Designing a minibinder against a bacterial YdhG-like domain-containing protein

The target is a bacterial YdhG-like domain-containing protein, with the sequence: MASDFDQAFAQLKNVFARRLGHLAVSEDTPSIYSVSCRTPSPFPQHKGHAMWFGSVKKGKAYVSFHLMPLYMNPPLMSAVPPGLKKRMQGKTCFNFKTAPEPELLEQLGQLVEAAKKDWTLKKFL

The starting binder had the sequence: SEELKKEMKELFKNAFDDPEKLLKKLEAGDEEAIEQTEPKIYMHIFHFDPDKAEKFKKLKGKEAVKALKKALKSLIEFANQ

Computed backbone of the complex, before any changes:
């Protein structure tokens, strides 16, 4: 039986899965879907690791959608639409207990595309 | 380097509104606080040492929570320097 968490996870996973482009899937289980960059970070302290871009995690309290460029880019954070801001916990993730409304899924998709552009400019992606 | 330290303090400020209150929630076993804090701590560890960040990401259960609390305490101290 698909729970509200299972439905929310599937929908949020598709936000990333439909927009991978040059991103790679780094985790893909029933409870976590993670995407990472494929190219090494340009920063020497990252020791050639690729950056973690985002994830969807089915937790005990929420299904969470994480977008790491929001964490690292205050201007991108400022562009988050009001409907999504209501779902934010801290400054980096969006929490859901049920399948997101179609408008929120579209807004998350647009935010993912903006984040990909930001990290392409920064040479992380 | 000093530039890296400045960047890390700014990232901490952007990610955590009230890290002392968050630490108290983690100490109380607040599951929502645990789940919301793990990715933020991962990003901070990654900027210092990606190998440690990968080890941190693989921790589960009580070990993950213990490591999370320790990491947050350390970042609070770092940010207050």

Every structure and outcome here came from a model's prediction, and none from an experiment.

1. The first variant of the binder carried A15M/E35Y. In the parent, here the starting design, A15 rested against target Y71, while E35 lay against target G59 and hydrogen-bonded to the backbone of target K60 and A61. The pair likely left complex formation about unaffected, so the parent stayed. M15 still met Y71 and Y35 still met G59, but the backbone hydrogen bonds were gone. The larger side chains had found no new partners.

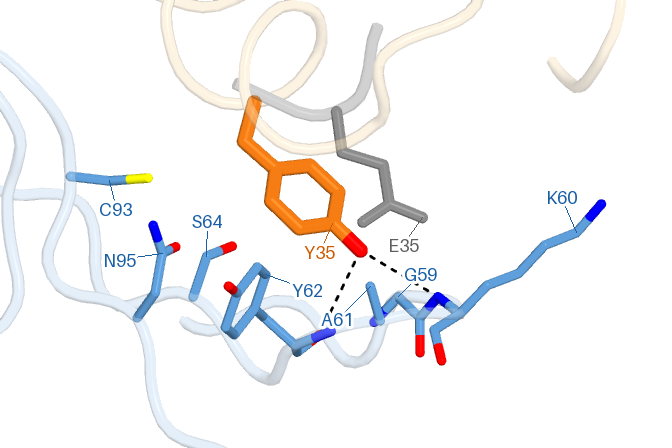
E35Y near target G59, K60 and A61, with the old side chain in gray, the new one in orange and target residues in blue. Each close-up shows one of several predicted models, with close polar atoms joined by dashes; the description keeps to bonds found in a majority of the models.

2. Next came E35I/F46M/D51G. Besides those contacts of E35, F46 sat against target H46, H49 and M51, and D51 formed a salt bridge with target K47. With these changes, the predicted affinity for the target fell, and the parent was kept. The binder could not be placed reliably. Losing an aromatic ring and two acidic groups may have cost too much, but the blame could not be divided.

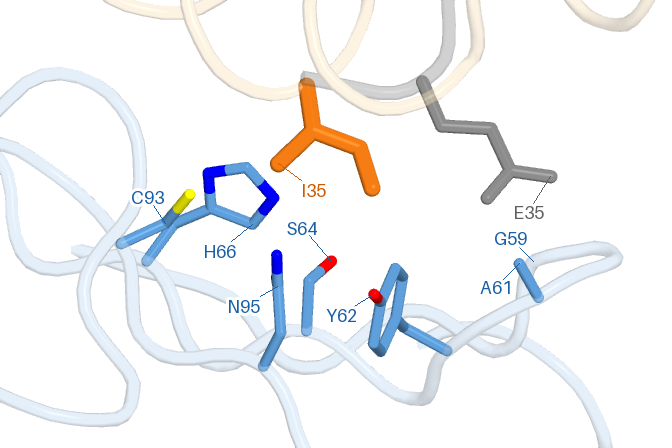
E35I near target G59, A61 and Y62.

3. I45L/F46W changed two neighbors in the binder's third helix. I45 had no lasting contact with the target, whereas F46 touched target H46, H49 and M51. Against the target, this form was predicted to perform better than the parent, and it became the new parent. W46 kept those partners and added target A50 and W52, while L45 made no stable contact. The broader indole ring probably covered this patch more fully, although it was never tested alone.

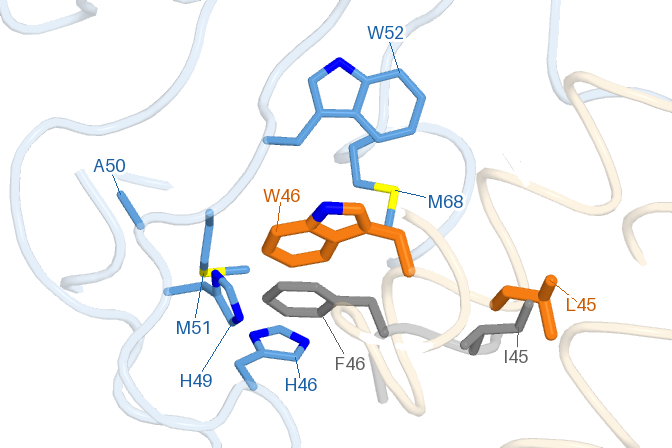
I45L/F46W with target H46, H49, A50, M51 and W52.

4. A15D replaced the small side chain resting on target Y71. For the binder carrying it, the modelled association was strongly disfavored relative to the parent, and the variant was dropped. D15 still touched Y71 and hydrogen-bonded to the backbone of target K91, but binder W46 lost target W52, and binder H47 lost target F43 and a hydrogen bond to target H46. A carboxylate beside an aromatic ring, with no salt bridge to compensate, may have unsettled the fit.

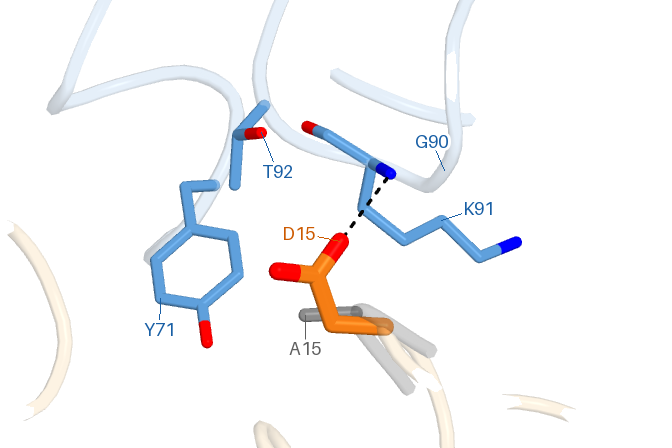
A15D near target Y71, G90 and K91.

5. H47L altered a histidine that touched target F43 and M72, hydrogen-bonded through its backbone to target Q45 and H46, and made a further hydrogen bond to that H46. The change likely made little difference to complex formation, and the parent stayed. L47 kept the backbone bonds and nestled against target M68, Y71 and M72. Hydrophobic contact apparently made up for the lost polar bond.

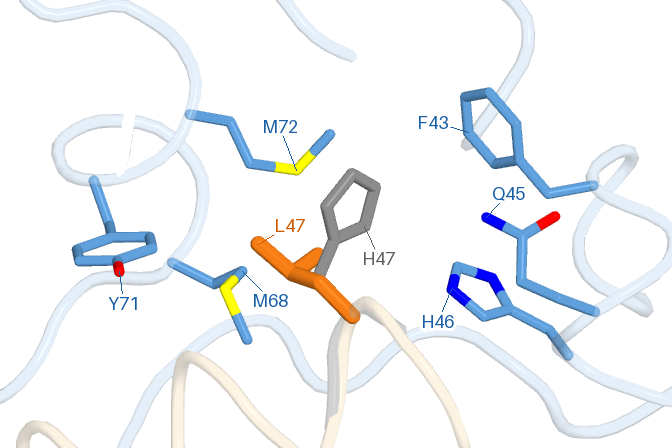
H47L among target F43, H46, M68, Y71 and M72.

6. In H44S/K57F, the binder's H44 had been hydrogen-bonded to target Y71, and its K57 had paired with target E27. The computed affinity fell sharply, so neither change was kept. S44 still bonded to Y71, but F57 found no stable partner. The missing salt bridge was a plausible cause, though losing the histidine ring may also have mattered.

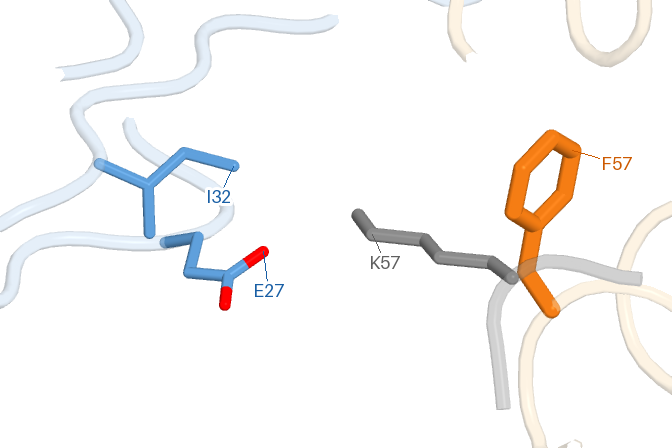
K57F near target E27 and I32.

7. F16A/K57P combined a change at F16, a loop residue without lasting target contact, with another at the lysine paired with target E27. This form was predicted to perform far worse than the parent and was set aside. No dependable arrangement of the complex emerged. Proline removed the charge and could have distorted the fourth helix, while alanine may have deprived the binder's own fold of support.

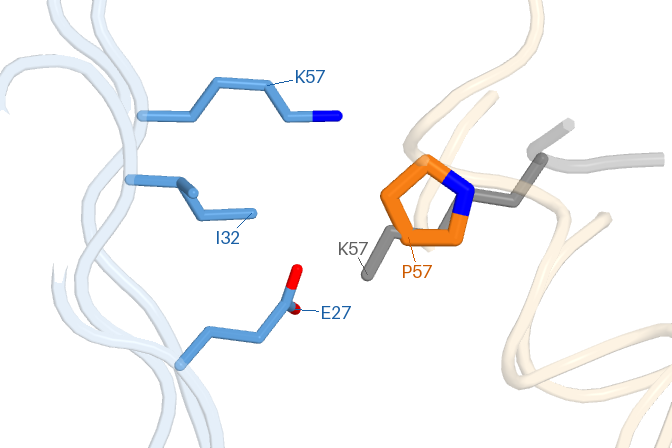
K57P near target E27, I32 and K57.

8. The next variant was E32A/F48Y/D51Y. E32 had touched target A61, F48 had grazed target Q45 and Y71, and D51 had a salt bridge to target K47 and a hydrogen bond to target H49. The predicted association was disfavored relative to the parent, which remained. A32 only brushed target Y62, and Y48 only Q45. Y51 lay against K47 and H49 without either polar bond, suggesting that bulk was a poor substitute for charge there.

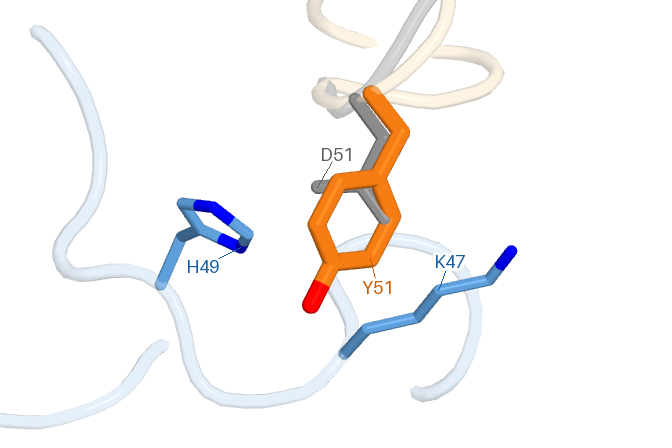
D51Y beside target K47 and H49.

9. L11E/D49E/D51L changed a leucine that leaned on target Y71 and both aspartates that paired with target K47. Together these likely disfavored complex formation to a large degree, and they were discarded. The binder's position became uncertain. A charge at a hydrophobic contact and a disturbed acidic pair were both reasonable suspects.

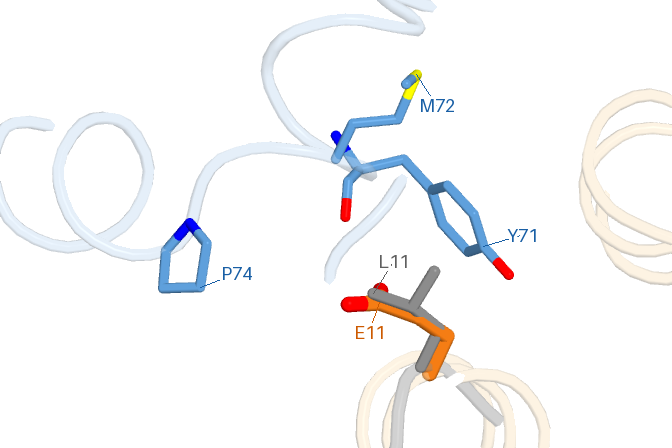
L11E near target Y71, M72 and P74.

10. M43P altered a methionine in the third helix that reached target W52, H66, L67, M68, Y71 and T92. With this change, the modelled affinity rose, and the variant became the parent. P43 kept W52, H66, Y71 and T92. Binder N14 gained a hydrogen bond to target K91 and binder Q36 one to target Y62, while binder A15 left Y71. Proline often disrupts helices, but here its compact, nonpolar ring may have let the binder settle differently.

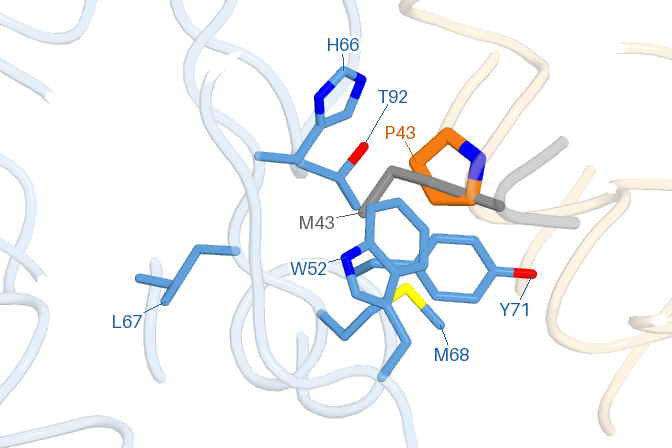
M43P among target W52, H66, M68, Y71 and T92.

11. L11M/H44Y changed two neighbors of target Y71. L11 touched it and target M72, while H44 both lay against it and hydrogen-bonded to it. This form was predicted to perform far worse than the parent and was not retained. M11 kept both partners, but Y44 touched target T92 in place of Y71. Losing the histidine's hold on that tyrosine seemed the likelier cause, although the changes were not separated.

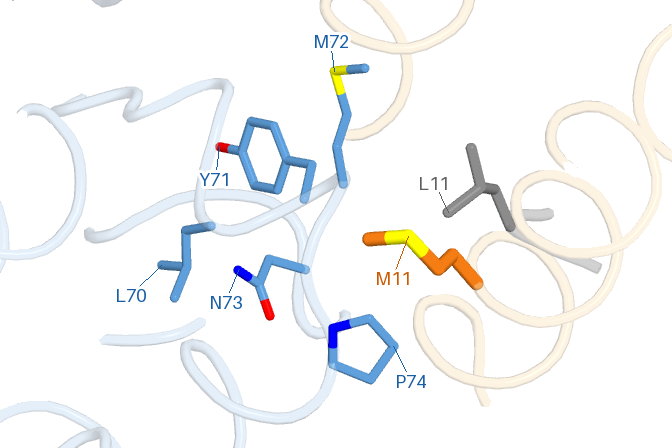
L11M near target Y71 and M72.

12. Then came P43D/H47I. P43 sat against target W52, H66, Y71 and T92, while H47 touched target F43, Y71 and M72 and hydrogen-bonded to target Q45 and H46. The computed association was heavily disfavored, so the parent stayed. The complex could not be modelled with confidence. Since leucine had been tolerated at 47, burying a charge at 43 was the stronger suspect, though isoleucine's branching might also have interfered.

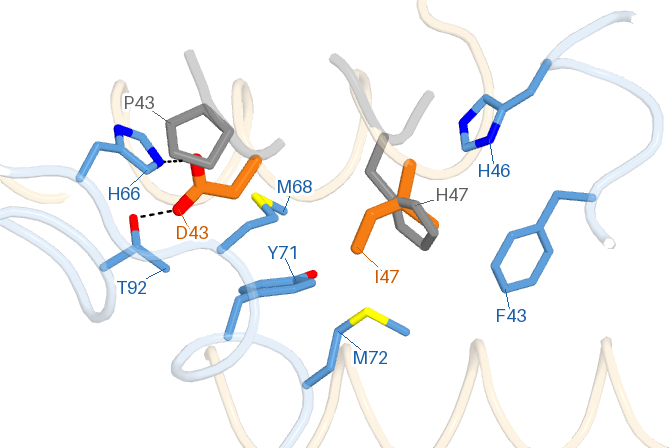
P43D/H47I near target F43, H46, H66, M68, Y71 and T92.

13. E7L/A15D/L26I changed residues with little hold on the target. E7 grazed target F43, A15 now only brushed target G90, and L26 had no lasting contact. The combination likely favored complex formation, and all three changes were carried forward. L7 met target M72, a suitably hydrophobic partner, while I26 made no stable contact. D15 lay against target G90 and K91 and formed a salt bridge with that lysine. Unlike in variant 4, it sat clear of target Y71 with its charge paired, perhaps because of P43, though its own contribution was not isolated.

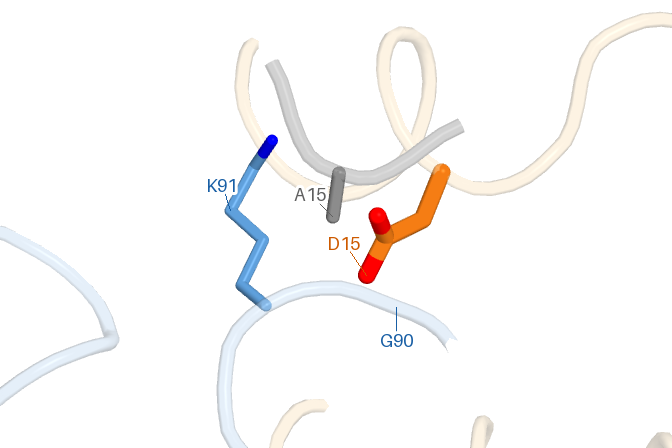
A15D beside target G90 and K91.

14. In K40V/I41L/P43N, K40 had touched target G90, I41 had no regular partner, and P43 had contacted target H66, M68, Y71 and T92. The predicted affinity dropped steeply, and the parent was kept. No trustworthy binding geometry was found. As in variant 12, a polar side chain at 43 may have suited its largely nonpolar surroundings poorly, but the other changes could have contributed.

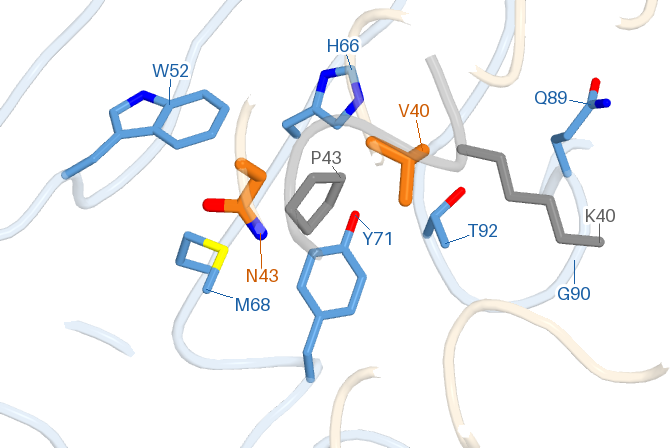
K40V/P43N near target H66, M68, Y71, G90 and T92.

15. L4K/H47M followed. L4 had rested on target F43 and Q45, while H47 had touched target Y71 and hydrogen-bonded to target H46. This form was predicted to perform worse than the parent and was dropped. K4 kept only F43, and binder D49 lost its salt bridge to target K47. M47 fitted against target F43, H46, M68 and Y71, so the new charge at position 4 may have been the greater liability.

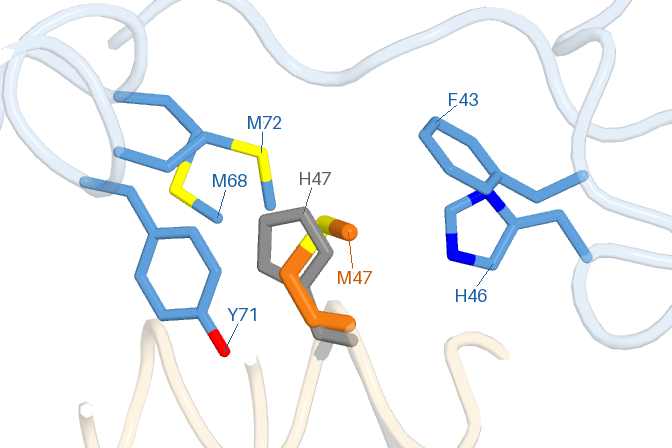
H47M among target F43, H46, M68 and Y71.

16. H44V/K58N replaced the histidine lying on target Y71 and a lysine with no lasting target contact. For this binder, the modelled association was strongly disfavored, and the parent remained. V44 merely brushed target T92, and N58 target E27. Binder L11 lost target M72 and K91, and binder D15 lost its salt bridge. Valine was probably unable to reach Y71, loosening the neighboring contacts.

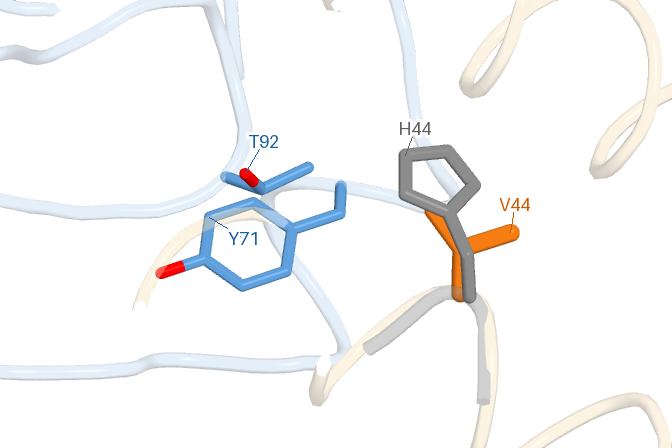
H44V near target Y71 and T92.

17. In P39L/D51N, P39 had made a backbone hydrogen bond with target H66, and D51 a hydrogen bond with target H49. The pair likely disfavored complex formation and was not kept. L39 touched target S64, H66 and C93 without the backbone bond, while N51 still bonded to H49. Binder L4, L11 and D15 each lost a contact, so the bulkier leucine may have shifted the binder, though the lost charge near target K47 could also have counted.

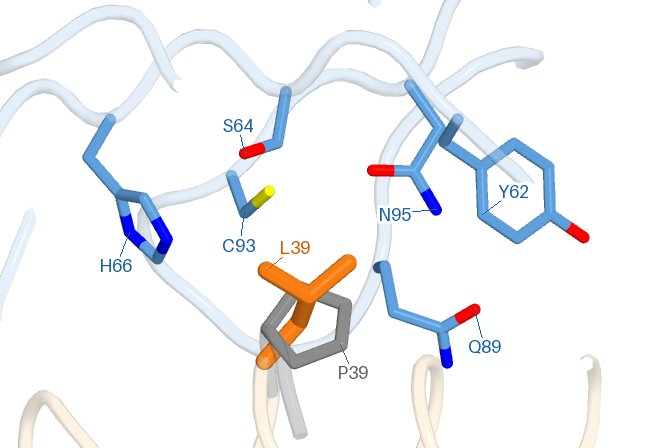
P39L near target S64, H66 and C93.

18. K5Y/E35N changed K5, which grazed target Q45, and E35, which touched target K60 and A61 and formed a salt bridge with the lysine. With these changes, the predicted affinity rose, and both were kept. Y5 lay against Q45, N35 kept only A61, and binder H47 gained target M68. The tyrosine's broad face may have helped, and the salt bridge was apparently dispensable, perhaps because binder E31 also paired with K60.

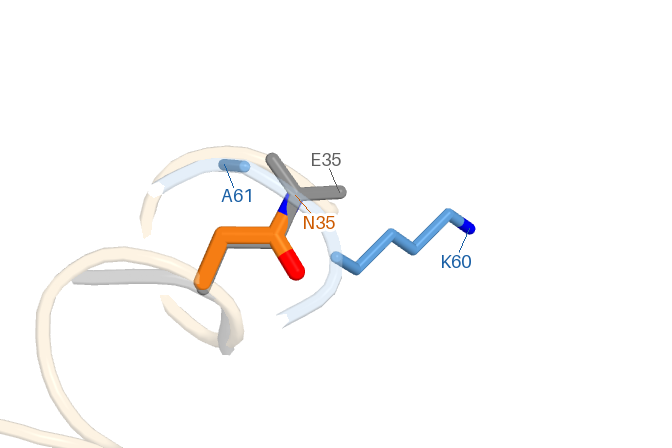
E35N beside target K60 and A61.

That variant was the best design overall, with a confidently modelled interface and far better predicted binding than the starting design. It had accumulated K5Y/E7L/A15D/L26I/E35N/M43P/I45L/F46W, giving the sequence: SEELYKLMKELFKNDFDDPEKLLKKIEAGDEEAINQTEPKIYPHLWHFDPDKAEKFKKLKGKEAVKALKKALKSLIEFANQ

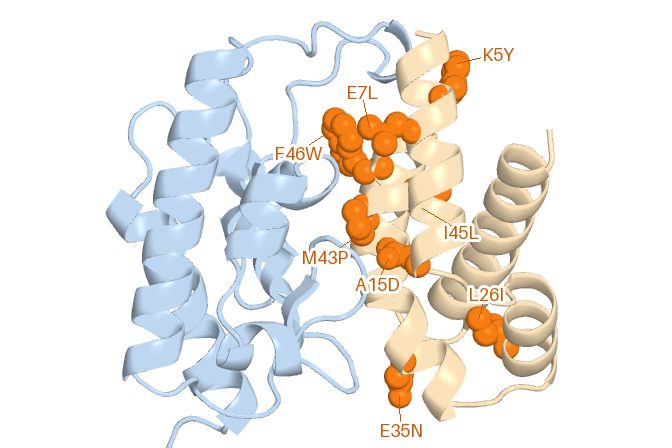
The whole final complex, with the target in pale blue, the binder in pale orange and the side chains that differ from the start as orange spheres.

For this target, the predictions favored a largely nonpolar center built on the binder's third helix. That meant a compact proline at 43 against target H66, M68, Y71 and T92, a broad tryptophan at 46 over target H46, M51 and W52, and histidine at 44 against target Y71. Position 47 accepted histidine or leucine, and proline at 39 kept a backbone bond to target H66. In the first helix, the favored design had leucines at 4, 7 and 11 covering target F43, Y71 and M72, and a tyrosine at 5 on target Q45.

Around that center, the predictions favored complementary charges: binder E31 with target K60, binder E38 with target K57, binder D49 and D51 near target K47, and binder K57 with target E27. Aspartate at 15 appeared useful only when it could pair with target K91 away from Y71. The changes to avoid were polar side chains at 43, charges at 4 or 11, and replacements of binder H44, D51 or K57. Each of those was tested only alongside other changes, so these warnings remain inferences from the predicted patterns.